# Mutating a nanobody against a Psilocybe SnoaL-like protein

Our target is a SnoaL-like domain-containing protein from Psilocybe.

Target sequence: MSTSEITRQVAQEWFGYVQNHHYEKLDALATPTANWWVGGSKDKIPVAGDMPYPQRRQSTQQLNEGADKSSTELVGLTVDGSVAVLEVHRTLDGPGEKHYDTYAIVKLILNEEGKIQEVREYLDFFALFKYLGVPGF

Starting nanobody, numbered sequentially along the chain: QVQLVESGGGLVQPGGSLRLSCAASGFTISGYDMNWYRQVPGQGLEWVTSINVGGNADYADSVKGRFTVSRDNPKSTVSLQMNSLKPEDTGVYYCMAQLATNPYKWHWGQGTQVTVSS

A model of the two together, with the target as the first chain:
Amino acid sequence: MSTSEITRQVAQEWFGYVQNHHYEKLDALATPTANWWVGGSKDKIPVAGDMPYPQRRQSTQQLNEGADKSSTELVGLTVDGSVAVLEVHRTLDGPGEKHYDTYAIVKLILNEEGKIQEVREYLDFFALFKYLGVPGF
Amino acid sequence: QVQLVESGGGLVQPGGSLRLSCAASGFTISGYDMNWYRQVPGQGLEWVTSINVGGNADYADSVKGRFTVSRDNPKSTVSLQMNSLKPEDTGVYYCMAQLATNPYKWHWGQGTQVTVSS
């Protein structure tokens, strides 16, 4: 298989595990030292920054499991070499009639062995902060 | 039941000082990075300062040299000393505890009003 074919397969597995709530299987797709970065424009945006992949995966799992309903749909997948870019549509219905309905970009960067070494996530902080009850949102 | 309660806000003239306090109940702050944010009229929510689990503080450029954050883990309190206050420091100041190991696990206080006006 070409590098792009391997990358596409891994990205599809990664997304499938997210979509179907198989969070425990996500760690096997990544290296032990993989990093998961969430982009942010401010020095101290509460969610933004680098975090070990297993720890960020667990945090994401807890956020979704805390919702009454959650869904993730794949809008698009672009692959070039060892890089995959997923556009996803995420919906959360939380306690107290909280609702999150917006889009994110998730970039997966694989190493030479076809394992995820880096995740770079770009999300809508306005939607997230409103959902999480940050003052002023 | 977890709660953060801010106090010490008020009206002060430019150049004055205030000391804010944040008291935690229902948890201990020792595993948390402790933060101050402010809601400034017309500018939205703004990070002011943090003091991490190790006691290292960091400050927004706009408050460096004027504000000092401290924590007292045994008393579950955080303090913000604000000196040389300016009208642009006016806002609602929120204490926020963020678990060092999970960035989505946080507790916010109700806020305390600081008004700097002549």

Every structure and binding outcome here is a computer prediction, and none has been measured.

Step 1. We begin with N56S, and predicted binding stays about the same. Position 56 lies in the nanobody's CDR2 loop, where neither asparagine nor the smaller serine makes lasting contact with the target. We keep the starting design.

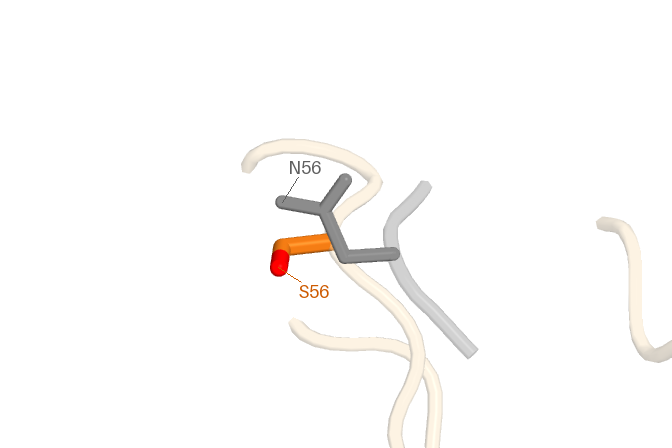
Close-up of N56S, with the old side chain gray and the new one orange; target residues, blue in these close-ups, are too distant to appear here. These views use one predicted model apiece and draw its polar contacts as dashes; a bond that most other predictions lack is treated as absent in the text.

Step 2. Next comes T28S, in CDR1, which is expected neither to help nor to hurt. Serine keeps threonine's hydroxyl and drops its methyl group. Neither residue engages the target, so the methyl probably has little to contribute, and we leave Thr28 in place.

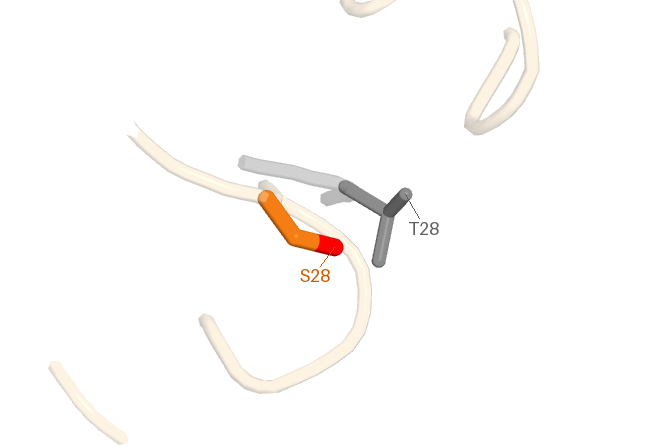
Close-up of T28S, with no target residue near enough to be drawn.

Step 3. With D58Q, back in CDR2, the modelled interface holds steady. The nanobody's Asp58 only grazes the target's Lys44, and glutamine has no stable contact at all. Removing a negative charge near a lysine might seem costly, but this pairing is apparently too loose to matter. Asp58 stays.

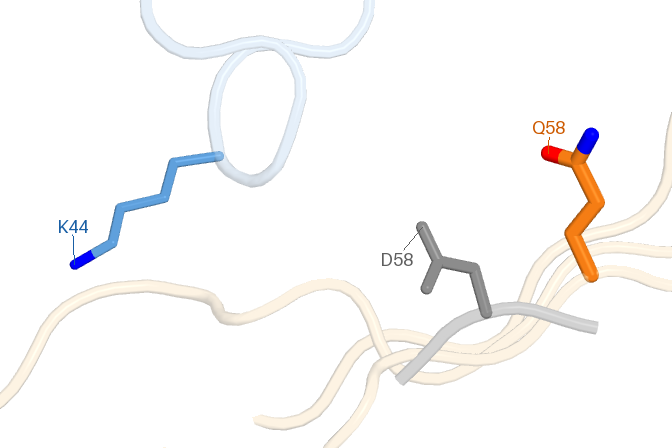
Close-up of D58Q with the target's Lys44.

Step 4. Moving to CDR3, we try T101L, and predicted binding is essentially unchanged. Thr101 brushes Gln55 and Ser59 on a target helix, and leucine does the same. These polar neighbors presumably offer a larger hydrophobic side chain little to bury itself against. The starting nanobody is still the best design so far.

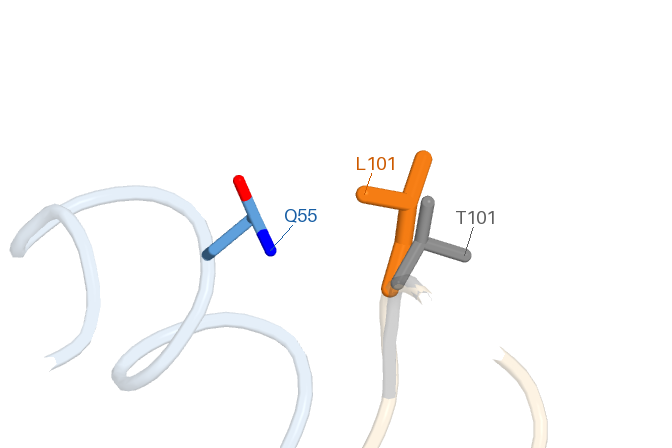
Close-up of T101L with the target's Gln55.

Step 5. Further along CDR3, W106V is predicted to diminish binding. Trp106 lies against a hydrophobic patch formed by the target's Pro46, Val47, Phe129, Leu132 and Val134. With valine, the model cannot place the nanobody reliably, so we have no new contacts to inspect. Valine is hydrophobic too, but it is short and branches next to the backbone, so it may not reach the patch. We keep tryptophan.

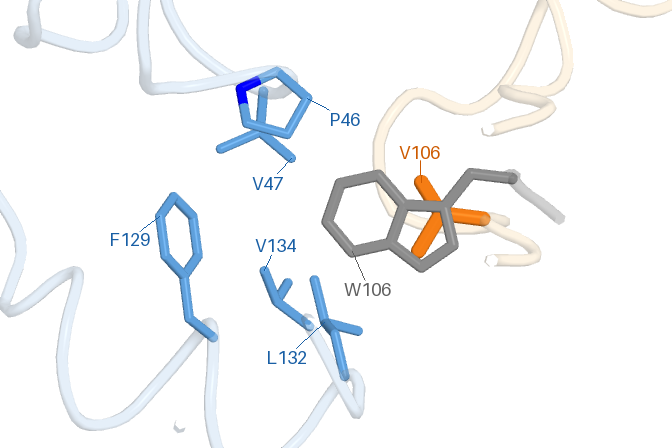
Close-up of W106V with the target's Pro46, Val47, Phe129, Leu132 and Val134.

Step 6. At the same position we try W106F, and the modelled interface improves. Phenylalanine keeps the contacts with the target's Leu132 and Val134 but gives up Pro46, Val47 and Phe129. The nanobody's Gln98 also loses its hydrogen bond to the backbone of Pro46. Those losses do not explain a gain, though the smaller ring may sit more comfortably while still reaching the patch. We carry Phe106 forward.

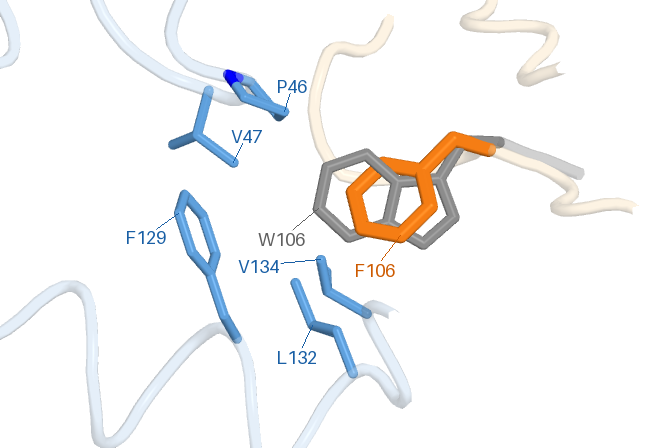
Close-up of W106F with the target's Pro46, Val47, Phe129, Leu132 and Val134.

Step 7. Now for Y104W, also in CDR3: predicted binding is much weaker. Tyr104 nestles against the target's Val47, on a loop, and Ser59 and Leu63, on a helix. The tryptophan version yields no trustworthy arrangement of the two proteins. One reading is that a space suited to tyrosine's single ring accommodates a fused double ring poorly. Tyr104 remains.

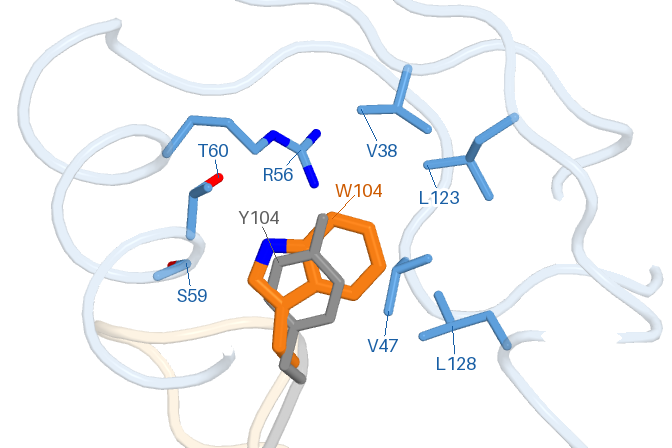
Close-up of Y104W with the target's Val38, Val47, Arg56, Ser59, Thr60, Leu123 and Leu128.

Step 8. The CDR2 mutation S50A makes no appreciable difference to predicted binding. Ser50 has no persistent partner on the target, and neither does alanine. The hydroxyl seems dispensable, but removing it gains nothing, so we continue with serine.

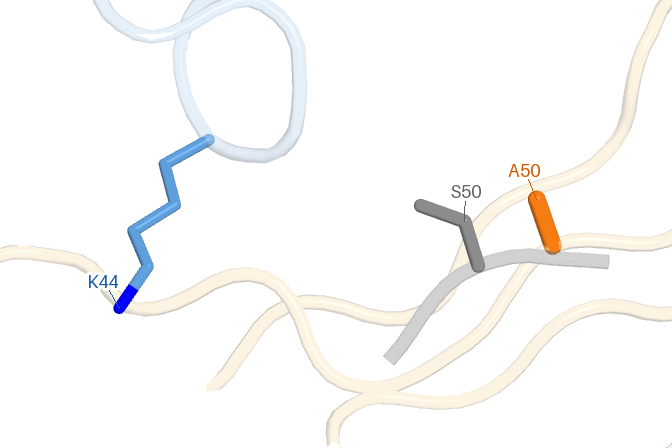
Close-up of S50A with the target's Lys44.

Step 9. We return to position 58 with D58Y, which is expected to hurt. In this design, neither aspartate nor tyrosine holds a contact with the target, and the changes appear elsewhere. The nanobody's Gln98 settles against the target's Pro46 and regains its hydrogen bond to that backbone, and Tyr104 reaches Leu128. Meanwhile, framework residue Tyr37 loses touch with Pro46. These mixed shifts give no clear explanation. Since glutamine was tolerated earlier, the ring's bulk is a likelier cause than the lost charge. We retain Asp58.

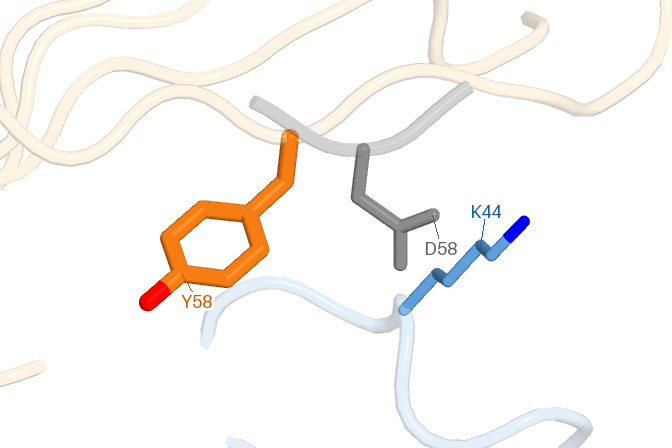
Close-up of D58Y with the target's Lys44.

Step 10. We try N56S again, now alongside Phe106, and predicted binding is stronger. As before, neither asparagine nor serine has a steady hold on the target, so the contacts cannot account for the result. It could reflect an indirect effect on CDR2 or variation between predictions. The best design so far now carries Ser56 and Phe106.

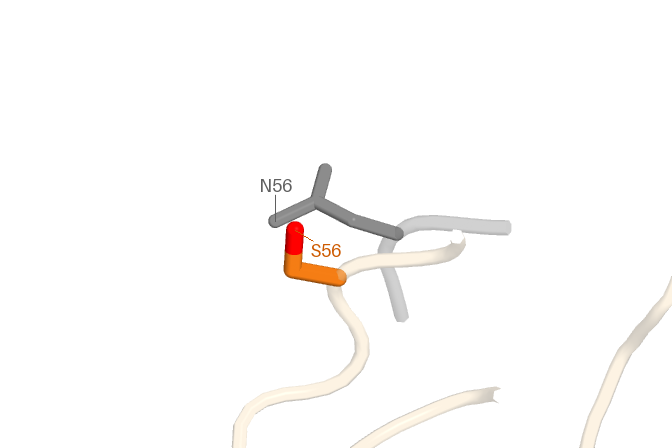
Close-up of N56S, again with no target residue near enough to be drawn.

Step 11. Our next mutation, F106M, is predicted to boost binding. Where phenylalanine rests against the target's Leu132 and Val134, methionine touches them only lightly and also skims Pro46 and Val47. Its chain is hydrophobic, unbranched and flexible, so it may follow the patch without crowding the rest of CDR3. That is an inference, since such light contacts say little alone. Met106 joins Ser56 in the best design so far.

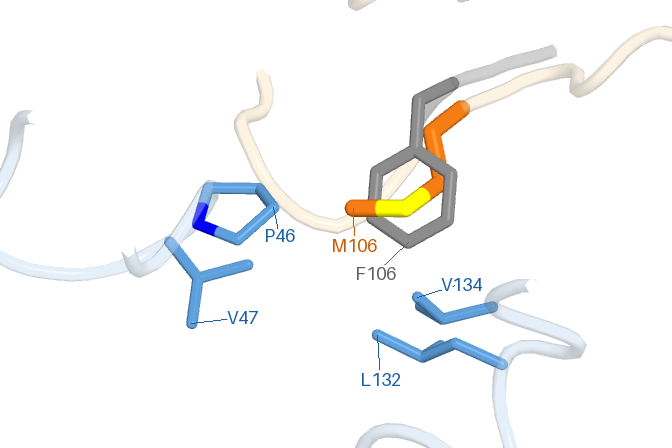
Close-up of F106M with the target's Pro46, Val47, Leu132 and Val134.

Step 12. With Y104S, the modelled interface deteriorates sharply. In this design, Tyr104 fits against the target's Val47, Ser59, Leu63 and Leu128, while serine offers only a hydrogen bond to Ser59. Other polar contacts appear: the nanobody's Asn102 also bonds to Ser59, Tyr37 bonds to the backbone of the target's Lys44, and Asp58 forms a salt bridge with that lysine. However, the backbone of Thr101 loses its hydrogen bond to Ser59, and framework residue Trp47 leaves the target's Asp43. The new polar links apparently cannot replace a ring buried among hydrophobic side chains, so we keep tyrosine.

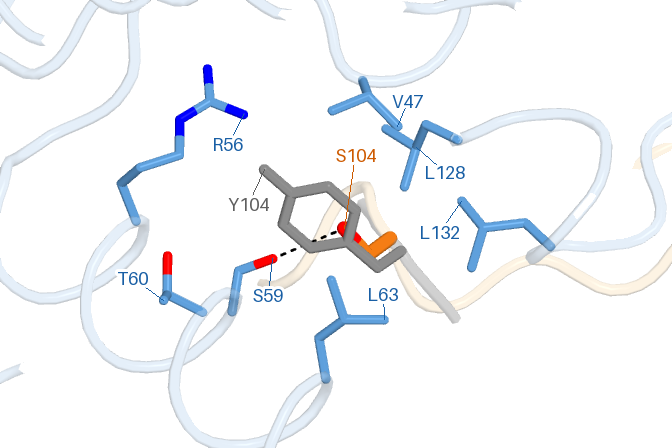
Close-up of Y104S with the target's Val47, Arg56, Ser59, Thr60, Leu63, Leu128 and Leu132.

Step 13. We revisit Y104W, now with Ser56 and Met106 present, and it is expected to hurt badly. This time we can see the contacts. Tryptophan keeps tyrosine's partners and adds the target's Leu123 and Leu132, while the nanobody's Met106 closes in on Pro46. Yet the hydrogen bond from the Thr101 backbone to the target's Ser59 disappears. The larger ring may fit only by nudging CDR3 out of position, a reminder that touching more of the target need not mean fitting it better. Tyr104 stays.

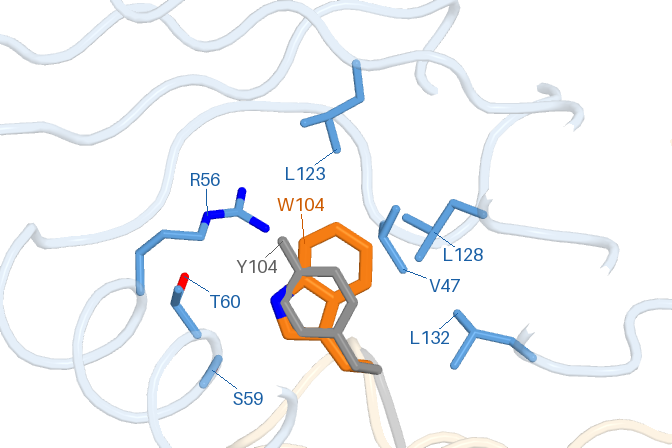
Close-up of Y104W with the target's Val47, Arg56, Ser59, Thr60, Leu123, Leu128 and Leu132.

Step 14. One position earlier, P103R gives weaker predicted binding. Pro103 leans on Met51, in a target strand. Arginine keeps that contact and adds a hydrogen bond from its backbone to the target's Ser59. But the nanobody's Thr101 loses its own bond to that serine, and Asn102 shifts its packing from Ser59 to Gln62. Proline restricts the backbone, so replacing it may loosen a useful loop shape. We hold on to Pro103.

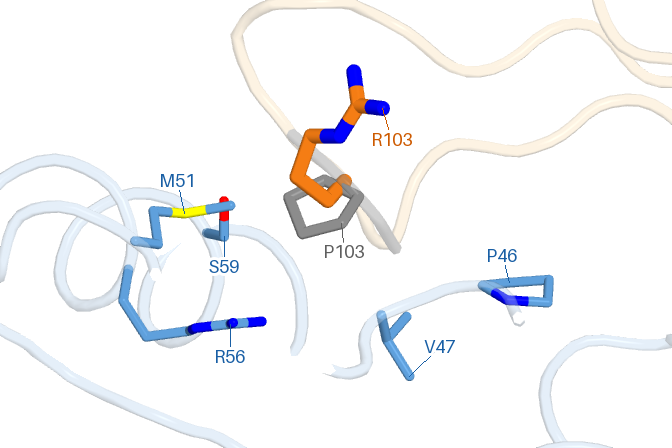
Close-up of P103R with the target's Pro46, Val47, Met51, Arg56 and Ser59.

Step 15. We try M106L, and it is predicted to diminish binding greatly. Methionine lightly spans the target's Pro46, Val47, Leu132 and Val134, whereas leucine contacts only Leu132. The hydrogen bond between the nanobody's Thr101 backbone and the target's Ser59 is lost as well. The two side chains are similar in size, which points to shape: leucine's shorter, forked chain may be unable to follow the patch. We keep methionine.

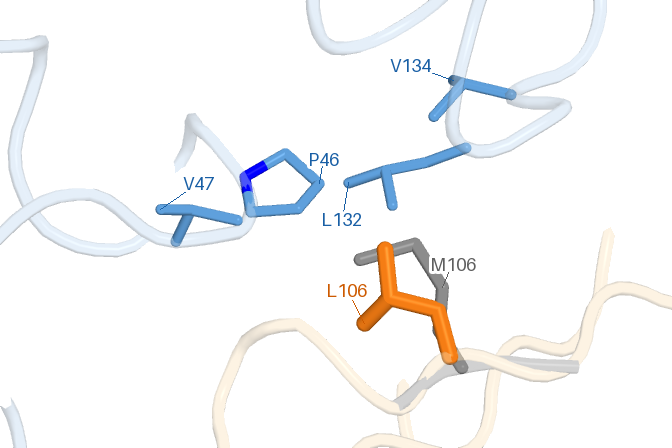
Close-up of M106L with the target's Pro46, Val47, Leu132 and Val134.

The best design overall is the one from step 11, which differs from the start by N56S and W106M. Its predicted binding is far stronger than the starting nanobody's, and its interface is modelled with confidence.

Final sequence: QVQLVESGGGLVQPGGSLRLSCAASGFTISGYDMNWYRQVPGQGLEWVTSINVGGSADYADSVKGRFTVSRDNPKSTVSLQMNSLKPEDTGVYYCMAQLATNPYKMHWGQGTQVTVSS

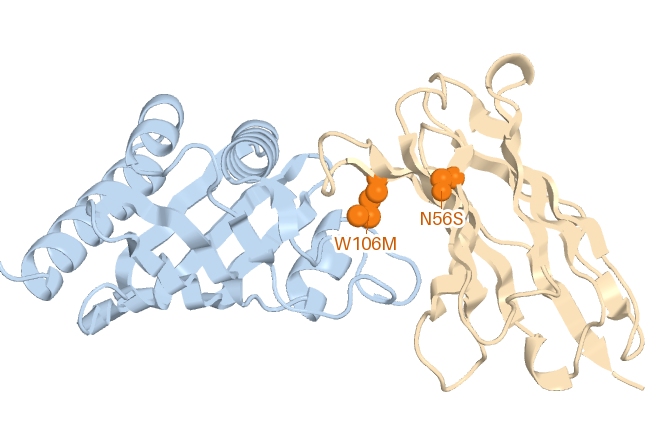
The whole final complex, with the target pale blue, the nanobody pale orange and the side chains that differ from the start as orange spheres.

So what does this target want from a binder? The predictions favor an interface led by CDR3. At position 104 they favor tyrosine, a medium-sized aromatic residue that fits against the target's Val47, Ser59, Leu63 and Leu128. At 103 they favor proline, beside the target's Met51. At 106 they favor a hydrophobic side chain with reach but modest bulk, with methionine ahead of phenylalanine and phenylalanine ahead of tryptophan.

Around these, the final model has hydrogen bonds from the backbones of the nanobody's Ala100 and Thr101 to the target's Gln55 and Ser59, respectively, from Asn102 to Gln62, and from Gln98 to the backbone of Pro46. The Thr101 bond looks worth preserving, since it vanishes with every mutation tried on the final design and each is predicted to bind more weakly. Supporting contacts come from side chains that we never vary: the nanobody's Tyr37 and Met96 meet the target's Pro46, Trp47 meets Asp43, Tyr94 meets Pro135, and Trp108 meets Val134 and Pro135.

The predictions argue against serine or tryptophan at 104, the branched valine or leucine at 106, arginine at 103 and tyrosine at 58. They are indifferent to the mutations tried at 28, 50 and 101, and they favor Ser56 in only one of two settings, for no visible reason. Above all, they favor side chains whose shape suits the target's hydrophobic surface, even over ones that make more contacts.